A minibinder for molybdenum cofactor guanylyltransferase

The starting design is a 71-residue minibinder that rests two helices against its target, molybdenum cofactor guanylyltransferase from Sphingomonadaceae. All structures here, and the effect of every substitution, are computed rather than measured.

Target sequence: MRILVLAGGEGRRIGGLKPQRLLGGESLLDRALRFARAWSDEVEVADGGSDAPGIGGPLGAVAGALAKGGDFLTIACDMPFLPHDLAERLARTEAAAALAESGGRLHPVCALWRARAADGLAAYLATGRRSLHGFAEAVGYEAVEWGTDPVDAFFNINDEDDLARAEAMLSNAL

Starting design: MSREERRIDNLLEQKIEDALGDLKGYAREIERLVRSGASPEAILEEFELYLKTLAFLHEVASEYIRRKARQ

Computed backbone of the complex, before any changes:
Amino acid sequence: MRILVLAGGEGRRIGGLKPQRLLGGESLLDRALRFARAWSDEVEVADGGSDAPGIGGPLGAVAGALAKGGDFLTIACDMPFLPHDLAERLARTEAAAALAESGGRLHPVCALWRARAADGLAAYLATGRRSLHGFAEAVGYEAVEWGTDPVDAFFNINDEDDLARAEAMLSNAL
Amino acid sequence: MSREERRIDNLLEQKIEDALGDLKGYAREIERLVRSGASPEAILEEFELYLKTLAFLHEVASEYIRRKARQ
Repeated sequence: MRILVLAGGEGRRIGGLKPQRLLGGESLLDRALRFARAWSDEVEVADGGSDAPGIGGPLGAVAGALAKGGDFLTIACDMPFLPHDLAERLARTEAAAALAESGGRLHPVCALWRARAADGLAAYLATGRRSLHGFAEAVGYEAVEWGTDPVDAFFNINDEDDLARAEAMLSNAL
Repeated sequence: MSREERRIDNLLEQKIEDALGDLKGYAREIERLVRSGASPEAILEEFELYLKTLAFLHEVASEYIRRKARQ
């Protein structure tokens, strides 16, 4: 299975923190790559270079990957504690897209995208919307829920306070 | 409030956040096109996408507000 790590060429996808910020002495990007490589030998980083022309943000990366054919998994590097069963549980679905959910919120950046999702892209773009959530709705998605006890595995780092919390979570897990 | 009602409110909040992000992107691109002297057709196409996204935001925000008024 191909895995696309969303690192973003634009800072707003990382909430103002850059993929090179350190958590436990390891960059967020390197941590995400280590996680992805446990599941797949086909891991790419989406840093804007392979985005579909004229489409920005996470959707541009997804559109670029859809153009290559085949199914793929997306993950975000600002979620340092992703569950080890992410790929397995998302793959149990049959919808065109499978999205992770926790704490009552969808995480469209942590999703399985099936090749047939490409069939809905042009119609979705014509709506003017560009969010991954909207694209998942347009092609049909299934949400897969994880619990938040003892922690929300989809905790994301948006600022320095989040990074400090992530450091504390990492220390307590040791 | 039920778990499902909270989930619906959260999804509407996420859609509002997403639509606002899309509008910011369109506004930035329209400004770039105007400053660079792009064709009127290119500017109009981008502006039409902005308007469609704004209409979507209006629908979602209206539903969110109606739901909050019932709480």

The binder's first helix makes most of the contacts. It runs from the target's E101 and E145, both on strands, past the loop carrying G104, R105 and L106, to H133 and E137 on a helix and the loop from G128 to S131. The second helix meets that same loop and the helix end just before it, at target A126 and T127.

Step 1. Where does I8→T, in the first helix, land relative to the starting design?

Result: Above it, in predicted binding. Neither isoleucine nor the smaller, polar threonine keeps a steady contact with the target, so the contacts do not explain the gain. T8 is carried forward in the best design so far.

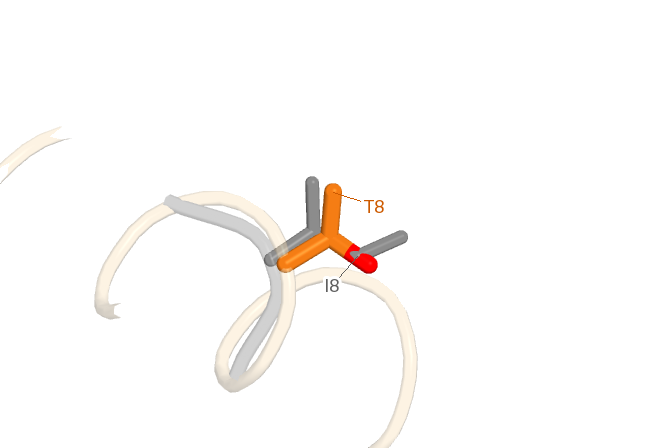
I8→T, with no target residue close enough to draw; close-ups show the old side chain in gray, the new one in orange and target residues in blue. These views use one predicted model apiece and draw its polar contacts as dashes; the text goes by what most predictions agree on, which may be fewer bonds.

Step 2. What does E13→W, also in the first helix, do to binding?

Result: Predicted binding is about unchanged. The glutamate only grazes target R105, and the tryptophan finds no lasting partner. A large aromatic ring seems to add little at this edge of the interface, and E13 stays.

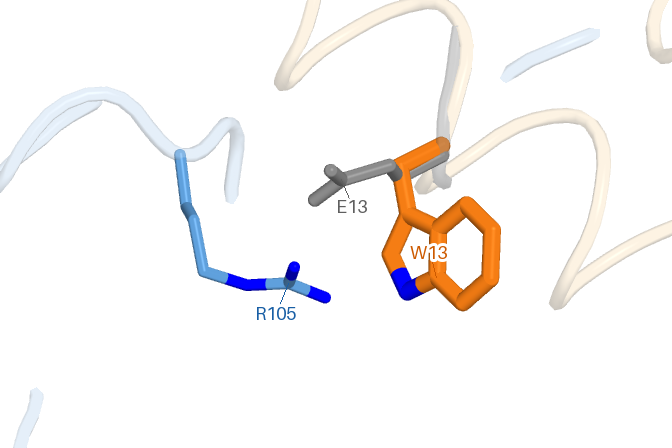
E13→W beside target R105.

Step 3. Is F56→T, in the second helix, likely to strengthen binding?

Result: No, it is predicted to weaken it greatly. The phenylalanine lies against target R129, and with threonine the binder can no longer be placed on the target with confidence. A broad ring suits the long side chain of an arginine, and threonine is probably too short to replace it, though the uncertain pose leaves the details open. F56 stays.

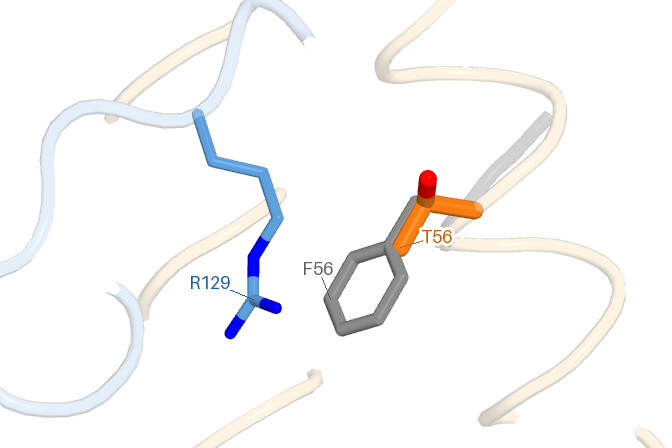
F56→T near target R129, with the variant laid onto the earlier design's pose.

Step 4. Is the first-helix variant E17→V worth synthesizing if the goal is tighter binding?

Result: Probably not, since predicted binding stays about level. Valine gives up the salt bridge to target R105, and binder Q14 loses its contacts with R105 and L106. However, binder E13, one helical turn away, now pairs with R105, which may offset these losses. E17 is retained.

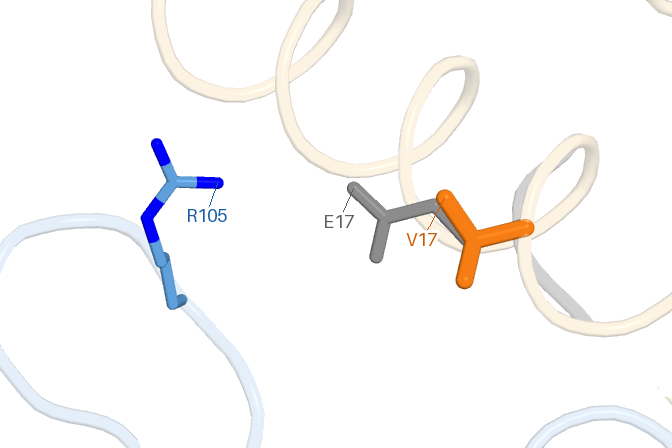
E17→V beside target R105.

Step 5. Should K15→G, in the first helix, be tagged better, worse or a tie?

Result: Worse, by prediction. The lysine leans on target H133 and forms a salt bridge with E137. Glycine has no side chain to do either, and it also tends to loosen helices, so both effects may contribute. K15 stays.

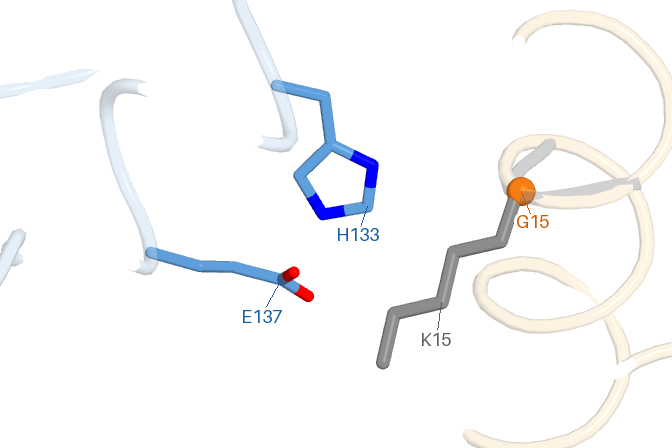
K15→G with target H133 and E137.

Step 6. Would K52→Q, in the second helix, bind better or worse than the best design so far?

Result: Worse, according to the prediction. Glutamine still touches target T127 but loses the lysine's hydrogen bond to the backbone of A126, and binder Y26 no longer rests against target R130. Backbone carbonyls at the end of a helix are good partners for a positive group, which may be why the shorter, neutral glutamine falls short. K52 stays.

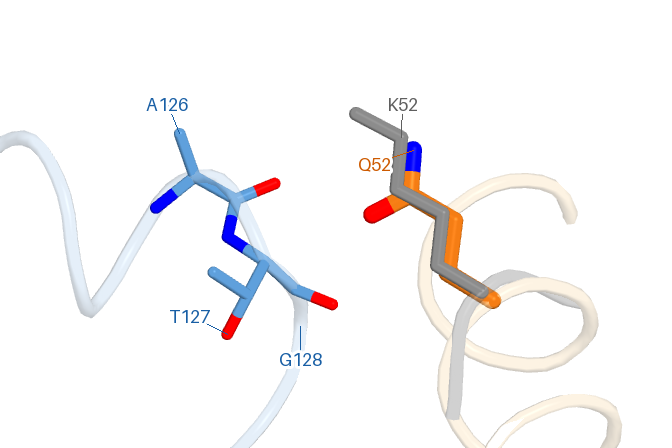
K52→Q with target A126, T127 and G128.

Step 7. Where does L44→R, in the second helix, land relative to the best design so far?

Result: On par, in computed binding. Neither side chain has a steady contact with the target, so the new charge apparently has nothing to pair with across the interface. The substitution is not adopted.

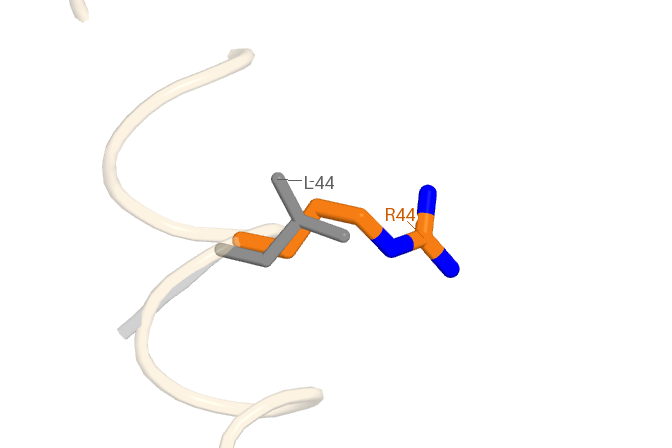
L44→R, with no target residue close enough to draw.

Step 8. What consequence does R7→A, early in the first helix, have for binding?

Result: Binding is predicted to become much weaker. The arginine lies along target E101 and forms a salt bridge with it, whereas alanine makes no steady contact. The salt bridge from binder R3 to target E145 disappears too, suggesting that this end of the helix loses its hold on the acidic patch. R7 stays.

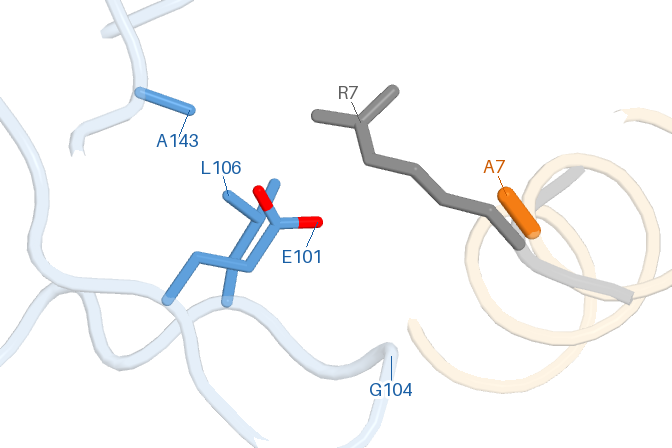
R7→A with target E101, G104, L106 and A143.

Step 9. Is Y26→F, farther along the first helix, likely to strengthen binding?

Result: No, the prediction is that it weakens it. Phenylalanine keeps the ring against target G128 and R130, but without the hydroxyl it loses the hydrogen bonds to R130 and to the backbone of G128. Packing alone appears to be too little for this loop, and Y26 is retained.

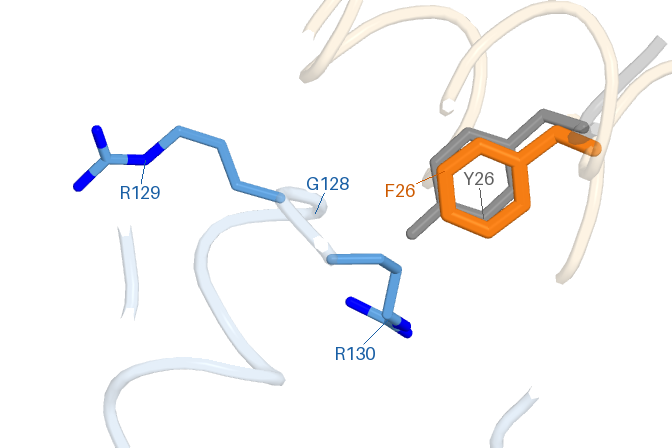
Y26→F with target G128, R129 and R130.

Step 10. Is the second-helix variant L49→W worth making for tighter binding?

Result: No, it is expected to bind worse. Tryptophan keeps the leucine's contact with target G128 and also reaches A126, but binder K52 comes away from T127. The bulky ring may crowd its neighbour, so that touching more of the target brings no benefit. L49 stays.

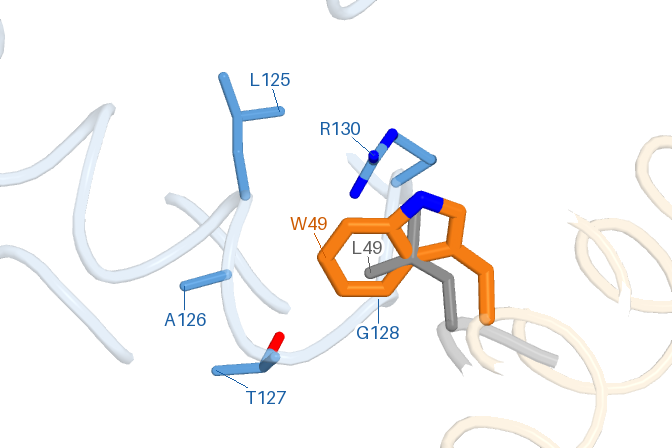
L49→W with target L125, A126, T127, G128 and R130.

Step 11. Does R7→Q count as better, worse or a tie?

Result: Worse, by a wide predicted margin. Glutamine is polar and fairly long, yet it makes no steady contact with the target, and the salt bridge to E101 is gone. Taken with the alanine variant, this suggests that the position needs arginine's positive charge, its reach, or both. R7 stays.

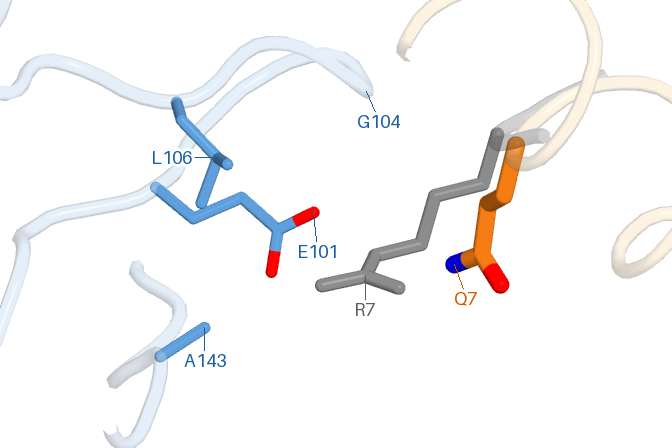
R7→Q with target E101, G104, L106 and A143.

Step 12. Would N10→D, in the first helix, bind better or worse than the best design so far?

Result: Far worse, as modelled. The asparagine hydrogen-bonds to the backbone of target G104 and fits against G104 and R105. Aspartate merely brushes G103 and G104, and binder R7 stops lying against target E101. Although the two residues are nearly the same shape, aspartate has no amide hydrogen to offer a backbone carbonyl, which probably accounts for the loss. N10 stays.

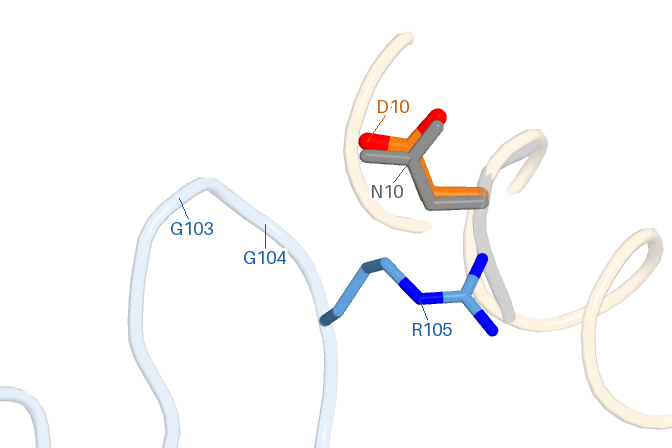
N10→D with target G103, G104 and R105.

Step 13. Where does E13→A land relative to the best design so far?

Result: Below it, in predicted binding. Alanine loses the glutamate's faint contact with target R105, but so did tryptophan, which came out about level. The contacts therefore do not explain this drop. E13 stays.

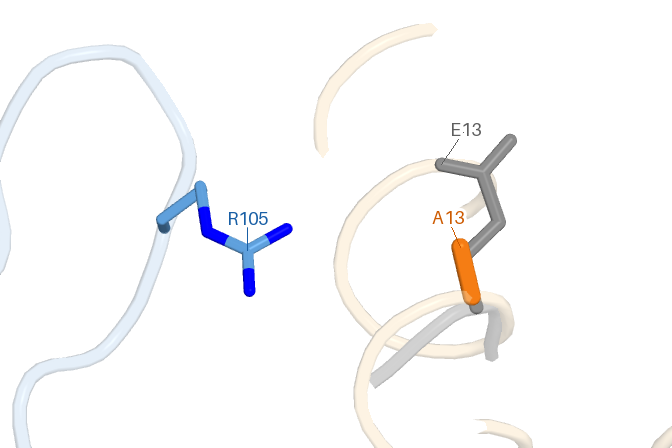
E13→A beside target R105.

Step 14. What does Q14→M, in the first helix, do to binding?

Result: Predicted binding becomes stronger. The glutamine touches target R105 and hydrogen-bonds to the backbone of L106, while methionine settles against P108 and H133 instead. Its flexible, nonpolar side chain plausibly suits those two rings well enough to outweigh the lost bond.

The neighbours adjust as well. Binder R7 now touches target G104, N10 gains a hydrogen bond to R105, and L11 moves from L106 to H133. Binder K15 leaves H133, and E17 loses its salt bridge to R105. The gain may belong to this whole rearrangement. M14 joins T8 in the best design so far.

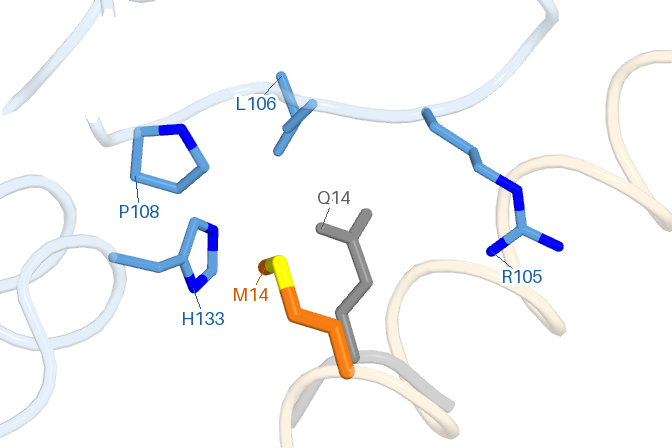
Q14→M with target R105, L106, P108 and H133.

Step 15. Is Y26→H likely to strengthen binding?

Result: Yes, a gain is predicted. Histidine gives up the tyrosine's hydrogen bond to target R130 but keeps both the contact with G128 and the hydrogen bond to its backbone. Phenylalanine lost both bonds and fared worse, so the one to G128 seems the more important. The smaller ring may also let the binder sit more snugly: binder D22 now touches target R129, L49 reaches A126, and R7 adds a salt bridge to E145. H26 is carried forward.

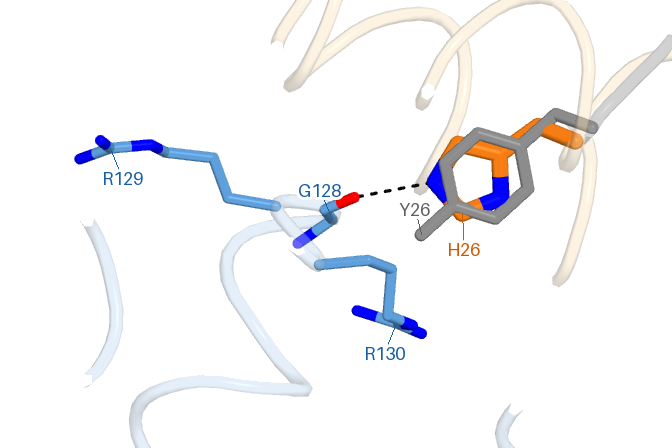
Y26→H with target G128, R129 and R130.

The best design overall carries I8→T/Q14→M/Y26→H. It is predicted to bind far better than the starting design, and its interface is modelled with confidence.

Final design: MSREERRTDNLLEMKIEDALGDLKGHAREIERLVRSGASPEAILEEFELYLKTLAFLHEVASEYIRRKARQ

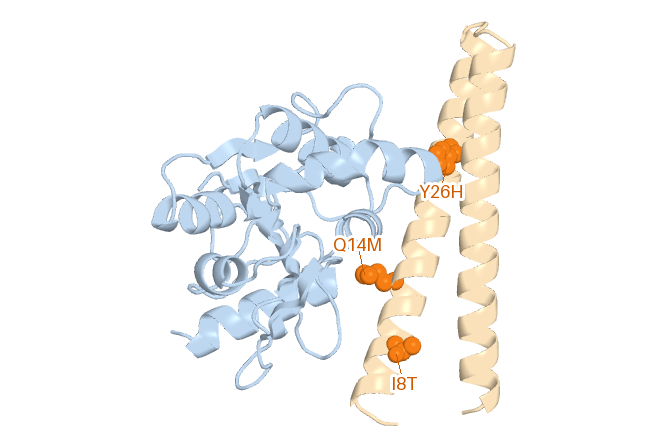
The final complex, with the target in pale blue, the binder in pale orange and the side chains that differ from the start as orange spheres.

Against this target, the predictions favor a binder that meets acidic side chains with positive charge and exposed backbone with hydrogen-bond donors. The largest predicted losses point to binder positions 7, 10 and 56. They call for an arginine facing target E101 and E145, an asparagine bonded to the backbone of G104, and a broad side chain such as phenylalanine against R129.

Around these, the predictions favor methionine at binder position 14 against target P108 and H133, and lysines at 15 and 52 for E137 and the backbone of A126. Position 26 does best with a compact ring that can hydrogen-bond to the backbone of target G128, and position 49 prefers leucine to tryptophan. Threonine at 8 helps for reasons the contacts do not show.

The changes to avoid, by prediction, are shortening and neutralizing the basic residues at binder positions 7, 15 and 52, placing an acid at 10, shrinking 56, putting a purely nonpolar ring at 26 and adding bulk at 49. Positions 13, 17 and 44 offer no predicted gain from the substitutions tried, and alanine at 13 is disfavored.